# Shaping a nanobody interface with NirD

The target is NirD, the small subunit of a bacterial nitrite reductase: MPDPTSSNLWTVIGEPEEFTSDLGVCIKIEEEQIAVFKLSGDKEWYATQNLCPHDKRMVLSRGLTGDLKGEPKITCPLHKRSFSLNTGKCLTDSETSCLKTYPVKEEDGKLLIQFS

The starting binder is a 123-residue nanobody: QVQLQESGGGLVQPGGSLRLSCAASGFTIEDYLMPWVRQAPGEGREWVSSIRQSRGKTYYADSVKGRFTIARDNVKNTLYLLMDSLKSDDTAVYYCARYYVGVADDGPLESSWGQGTQVTVSS

Predicted complex (target, then binder):
């Protein structure tokens, strides 16, 4: 089976306009469902697991993006847990597990993600 | 069940050509983003090329641009990688994969990779 930890596995997943839908966009590969976000404030791309660790539902792509004093975040739509998009750390309580995060970049009009 | 089966690899001299095939069953390749990825001996994986779902726009890594062509046949449900001007650095096991890109759902996840086909370019 492929080695998913390769530092050279940046995969083109499409173009930026495919990932700005208000309906939330995800990538499903192997056993992962990955939510992709672009924040209007800093115009940067972020990706996390789509599974909310509190609600155990694949819903984070439908959450509300924002920031907390400059820290980019995603708020789960169900019970309003918020998570750092940089680190995955839950910002609203200390008992909720962190999100897995994935590097994302835009290069030459293409969107690339690195799977771990 | 979802399956991907690569074929068409082999031993070829530098400057030669090969056509890889990835036969898909259990899903319609037109509905997915389909990449080719390769892994050389003792190295990590390297993305090679992708073809988008639906309209089929294609993308290539800089290392293969101009030499490789990704294509699909939606009738045969088969993905292809046409490789020209092969170099020793292209020696690797080549895999096709299936990525879904779309609106989130709670559905189960399935295998996204084939078993690979060996390409060896030797001088």
């Amino acid at each position: 089976m492929p080695d998913p930890t390769s530092s050279n596995l940046w995969t083109v997943i499409g173009e930026p306009e495919e990932f700005t839908s208000d309906l939330g966009v995800c990538i499903k590969i192997e056993e992962e469902q990955i939510a992709v976000f672009k924040l209007s404030g800093d115009k940067e791309w972020y990706a996390t697991q789509n599974l909310c660790p509190h609600d155990k539902r694949m819903v984070l792509s439908r959450g509300l993006t924002g920031d907390l004093k400059g820290e980019p975040k995603i708020t789960c739509p169900l019970h309003k847990r918020s998570f750092s998009l940089n680190t995955g750390k839950c910002l609203t309580d200390s008992e909720t597990s962190c999100l897995k995060t994935y590097p994302v970049k835009e290069e030459d009009g293409k969107l690339l993600i690195q799977f771990s | 069940q979802v399956q991907l089966q690569e074929s068409g690899g082999g031993l070829v001299q530098p400057g030669g050509s090969l056509r890889l095939s990835c036969a898909a069953s259990g899903f319609t390749i037109e509905d997915y983003l389909m990449p080719w990825v390769r892994q050389a001996p003792g190295e990590g994986r390297e993305w090679v090329s992708s073809i988008r779902q639906s309209r089929g726009k294609t993308y290539y890594a800089d290392s293969v641009k101009g030499r490789f062509t990704i294509a699909r046949d939606n009738v045969k449900n088969t993905l292809y990688l046409l490789m020209d001007s092969l170099k020793s650095d292209d020696t690797a096991v080549y895999y096709c994969a299936r990525y879904y890109v779309g609106v989130a759902d709670d559905g189960p996840l399935e295998s996204s990779w084939g078993q690979g086909t060996q390409v060896t370019v030797s001088s």

The site centres on target strands W10–G14 and C26–I29. The nanobody's framework and CDR2 cover the first, along with nearby target residues L9, E15 and E18, while CDR3 pairs with the backbone of the second. Numbering is sequential along each chain.

All structures and outcomes here are computed predictions, untested by experiment. Each mutant is built from, and compared with, the best design so far, called the incumbent.

## CDR2 and CDR3 at the charged edges

A104Y/D106W, in CDR3, makes the modelled interaction much weaker. Binder A104 originally rests against target C26, and D106 forms a salt bridge with target R57. The mutant has no reliable pose, so crowding by the rings and loss of the charge pair are only inferred causes.

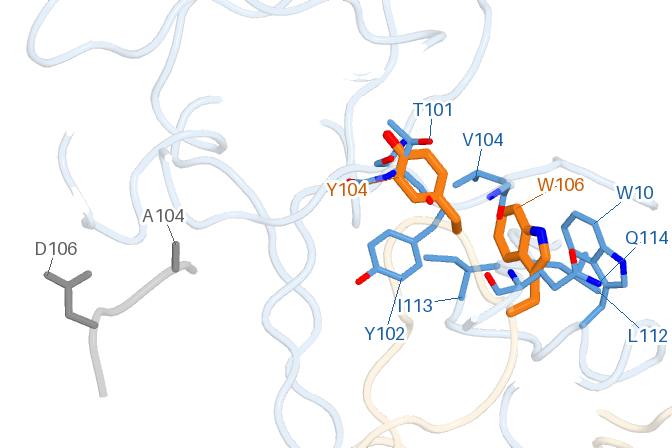
A104Y/D106W is overlaid on the incumbent's pose, with old side chains gray, new ones orange and target residues, including W10, Y102 and L112, blue. Dashes in these pictures mark polar contacts in a single prediction; only those that persist from model to model count as bonds in the text.

Predicted affinity falls with R52H/Y59A in CDR2. Binder R52 pairs with target E18, while Y59 covers target V12 and K110 and hydrogen-bonds to E15. The shorter replacements probably cannot reach these partners, though their placement is uncertain.

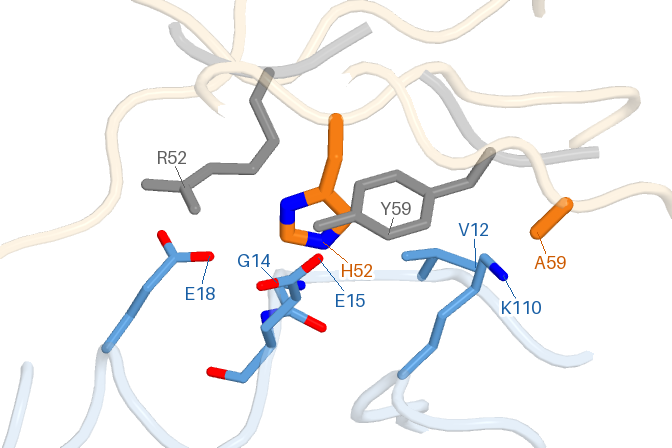
R52H/Y59A is shown with target V12, E15, E18 and K110.

The CDR3 mutant Y99E/L109K weakens the modelled interaction. Binder Y99 lies against target T11 and I29, and L109 along target K28–E32. No dependable pose emerges, plausibly because charges are costly to bury in these packed positions.

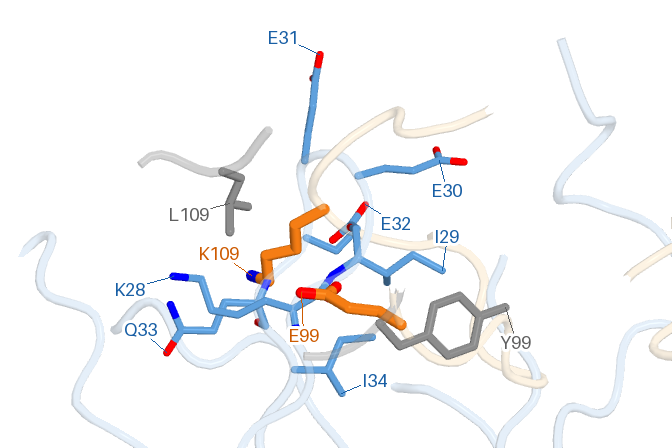
Y99E/L109K is overlaid on the incumbent's pose beside target K28–I34.

With D105E/S111R in CDR3, predicted affinity rises, and this mutant becomes the incumbent. The longer acid at 105 trades a salt bridge with target K28 for one with R62, while binder R111 only grazes target E30. The backbones of binder D106 and G107 gain hydrogen bonds to target K28, suggesting a better-seated loop, although A104 loses its packing on target C26. Neither substitution can be credited alone.

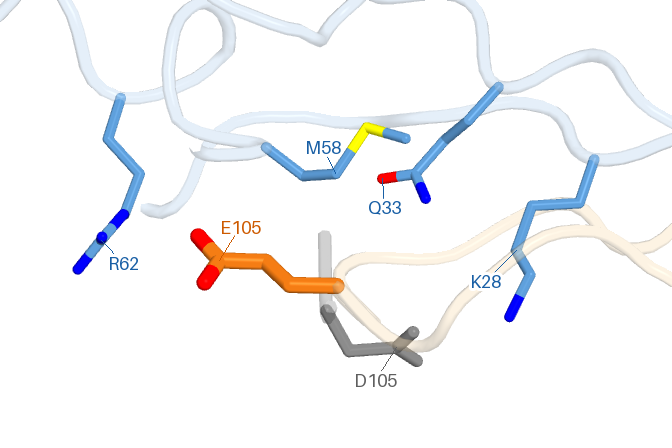
D105E is shown with target K28, Q33, M58 and R62.

## CDR3 along the target strand, and its surroundings

Y100E/S112R, on the two flanks of CDR3, lowers predicted affinity sharply. Binder Y100 packs against target K28 and pairs with its backbone, while S112 hydrogen-bonds to target E30. The new charges look complementary to those partners, yet the mutant cannot be placed reliably. Fit may matter more than charge here.

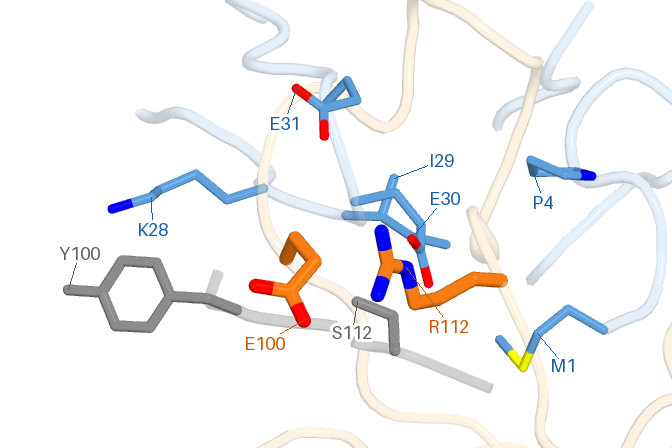
Y100E/S112R is overlaid on the incumbent's pose near target P4 and K28–E31.

The modelled interaction gets much stronger with V103P in CDR3, which is carried forward. Valine leans on target L23, whereas proline merely brushes target G24, so contacts do not explain the gain. Proline restricts the backbone and may hold the loop in its binding shape.

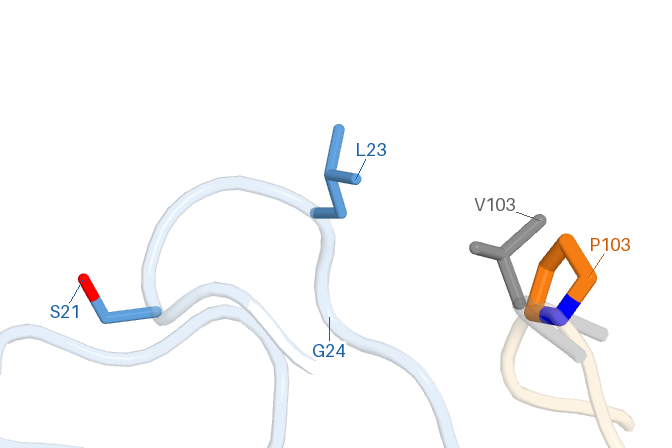
V103P is shown with target S21, L23 and G24.

For R52S/A104D, spanning CDR2 and CDR3, predicted affinity falls. Binder D104 replaces alanine's glancing contacts with a hydrogen bond to target S61 and a salt bridge to target R62. Serine at 52, however, gives up the bridge to target E18. That loss, or the cost of stripping water from the aspartate, may outweigh the new bonds.

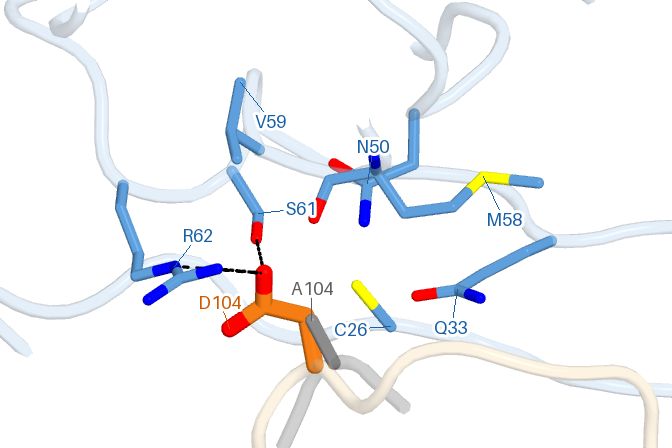
A104D is shown with target C26, M58, S61 and R62.

Y100K/L109P in CDR3 leaves the modelled interaction far weaker. Binder L109 shares a backbone hydrogen bond with target E30, which proline, lacking an amide hydrogen, could disrupt. Lysine at 100 would also face the like charge of target K28. Without a trustworthy pose, both explanations remain tentative.

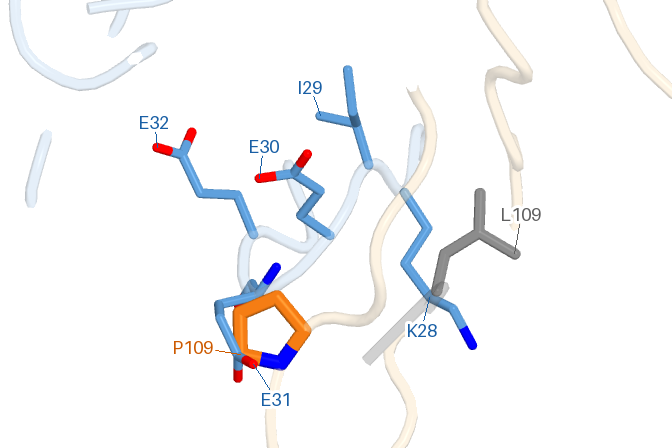
L109P is overlaid on the incumbent's pose beside target K28–E32.

Y100Q alone lowers predicted affinity. Glutamine keeps both the backbone bond and the packing with target K28, so the contacts offer no clear cause. A flat aromatic ring may simply cover the lysine's hydrocarbon stem better than a flexible polar chain does.

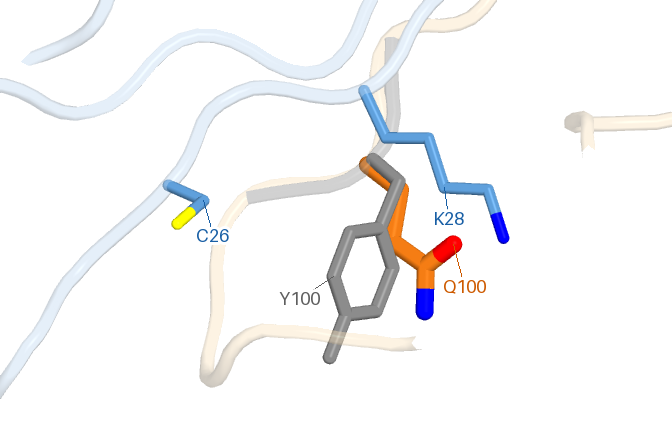
Y100Q is shown with target C26 and K28.

Predicted affinity falls steeply with Y100R/G102S. In the incumbent, these CDR3 positions pair with the backbones of target K28 and C26, respectively. The mutant's pose is unresolved, but arginine may repel the lysine, and serine may not suit the space or backbone angles available to glycine.

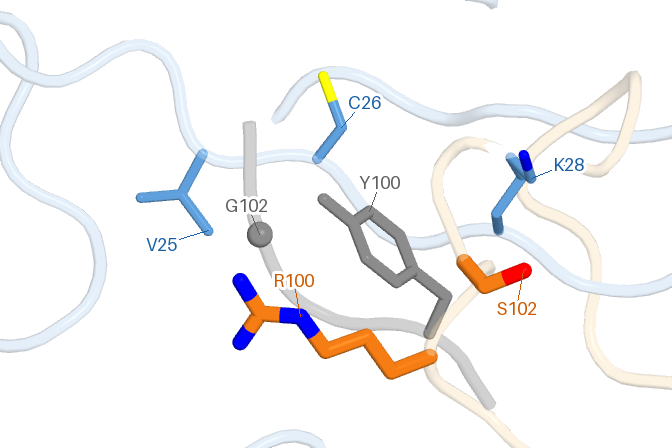
Y100R/G102S is overlaid on the incumbent's pose near target V25, C26 and K28.

## Loop bases and polar contacts

S50F, at the start of CDR2, greatly weakens the modelled interaction. The serine lightly touches target T11 and V12. A phenyl ring probably has no room there, consistent with the lack of a convincing pose.

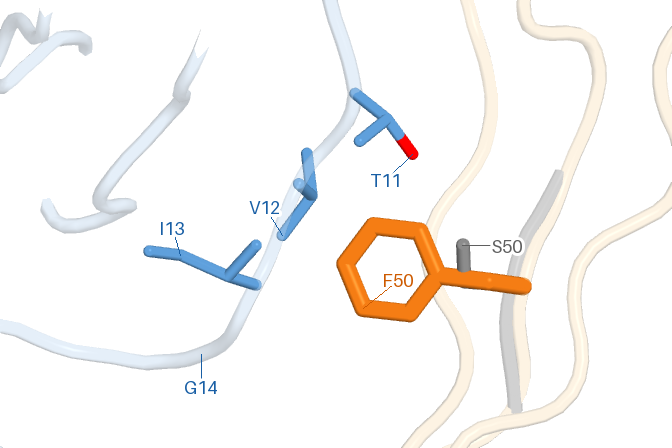
S50F is overlaid on the incumbent's pose beside target T11–G14.

When R98P enters the base of CDR3, predicted affinity falls. Neither side chain makes much contact, but binder S112 loses its packing on target I29 and E30 and its bond to the E30 backbone. Proline here may distort the opposite end of the loop.

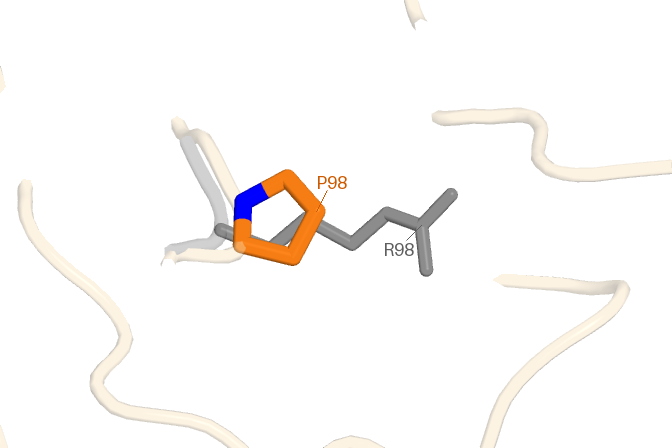
R98P is shown with no target residue near enough to draw.

The modelled interaction gets much weaker with P103S/D106R in CDR3. Both positions touch the target only lightly before and after, yet binder Y59 loses its hydrogen bond to target E15, and W113 its packing on target L9. A looser loop or a reversed charge near target K28 could shift the wider interface.

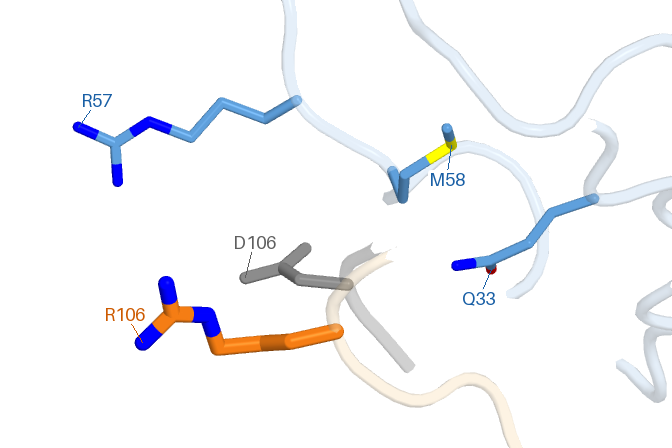
D106R is shown with target Q33, R57 and M58.

R52Y/S112K, in CDR2 and CDR3, brings a large fall in predicted affinity. Tyrosine lies against target G14 and E18 but cannot replace the salt bridge, and lysine loses serine's hold on target I29 and E30. Other contacts slip too, and a new bridge from binder R111 to target E30 apparently does not compensate.

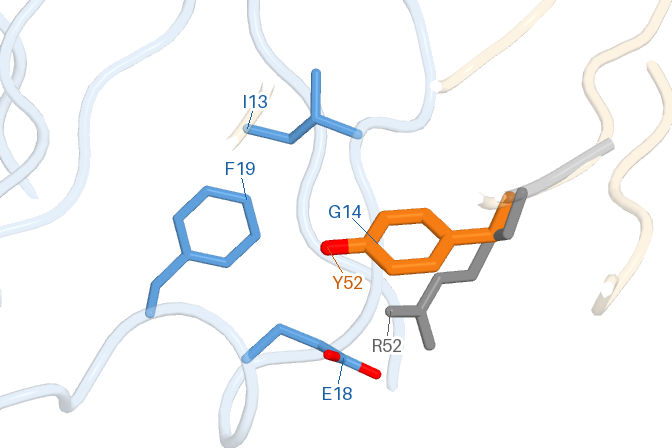
R52Y is shown with target I13, G14, E18 and F19.

With E105P/D106N in CDR3, the modelled interaction is far weaker. In the incumbent, E105 now bridges to target K28 and bonds through its backbone to target Q33. Proline only rests against Q33, and binder N106 has no steady partner. Framework V37 and R45 also release target L9, suggesting that the disturbance spreads beyond the loop.

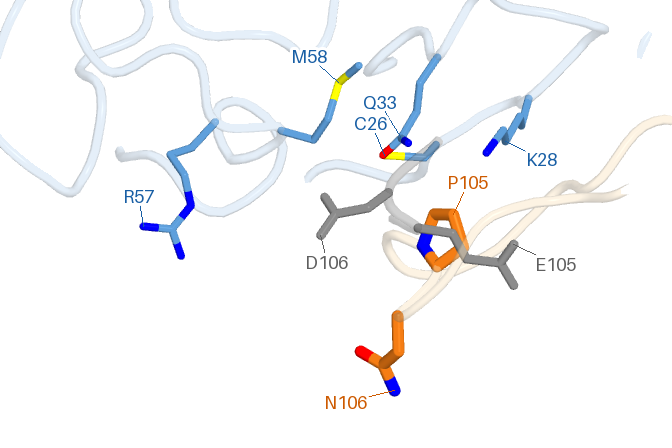
E105P/D106N is shown with target K28, Q33, R57 and M58.

## The hydrophobic face

Y59F/Y99I, in CDR2 and CDR3, raises predicted affinity and becomes the incumbent. Binder F59 gives up the hydrogen bond to target E15 but extends its packing to target G14. Binder I99 leaves target T11 while keeping I29 and F115, and binder S50 gains a bond to the target V12 backbone. Less polar side chains may let the surfaces settle together, though the two effects cannot be separated.

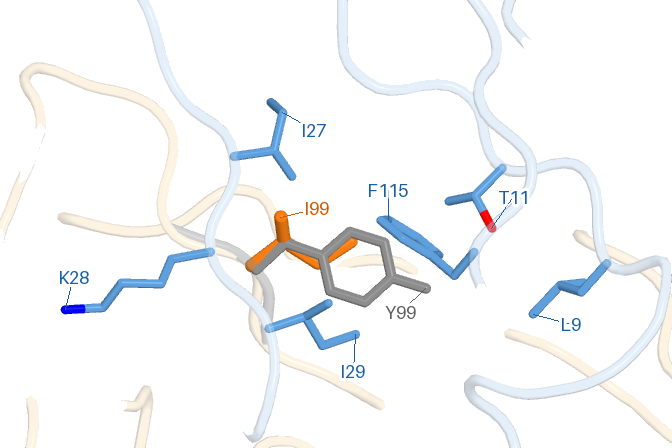
Y99I is shown with target T11, I27, I29 and F115.

P35G/I99L, in CDR1 and CDR3, sharply lowers predicted affinity. Glycine loses proline's light touch on target T11, leucine loses isoleucine's packing on target I29 and F115, and the nanobody adopts a different pose. Added flexibility, altered side-chain branching or both could be responsible.

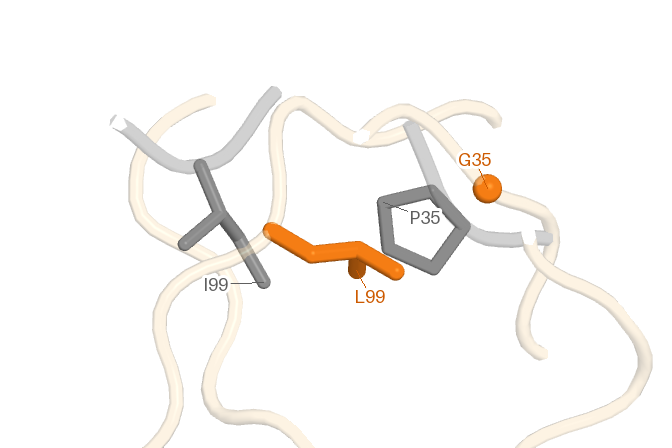
P35G/I99L is shown with the old binder overlaid on the new pose and no target residue near enough to draw.

## The whole interface

The best design carries Y59F/Y99I/V103P/D105E/S111R and has a confidently modelled interface, with predicted affinity far above the start.

Its sequence is: QVQLQESGGGLVQPGGSLRLSCAASGFTIEDYLMPWVRQAPGEGREWVSSIRQSRGKTFYADSVKGRFTIARDNVKNTLYLLMDSLKSDDTAVYYCARIYVGPAEDGPLERSWGQGTQVTVSS

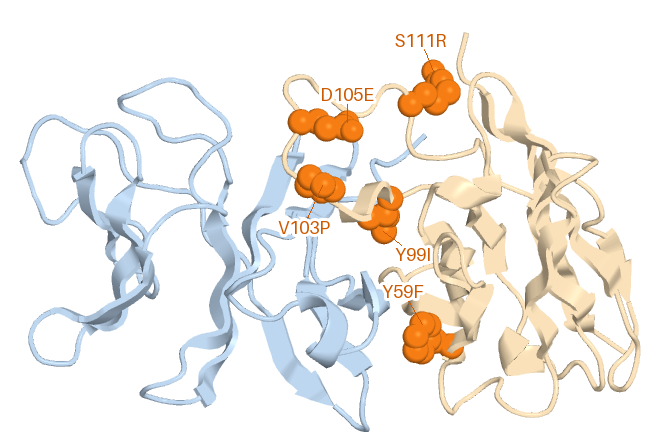
The final complex shows NirD in pale blue and the nanobody in pale orange, with substituted side chains as orange spheres.

The predictions favor a CDR3 that follows the target's backbone, with binder G102, Y100 and L109 bonded to target C26, K28 and E30, respectively. Single substitutions support tyrosine over glutamine at binder position 100 and proline over valine at 103. Paired substitutions suggest, less firmly, acids at 105 and 106 and small residues at 104 and 112.

Beside this loop, the preferred design sets hydrophobic I99 against target I29 and F115, and F59 against target V12. It keeps a small serine at 50, positive R52 and K57 opposite target E18 and E15, and framework packing around target L9.

The predictions argue against bulk at binder position 50 and proline at 98. Subject to the ambiguity of paired changes, they also disfavor charge at 100, proline at 105 or 109, and long basic side chains at 112, even where a nearby target charge looks complementary.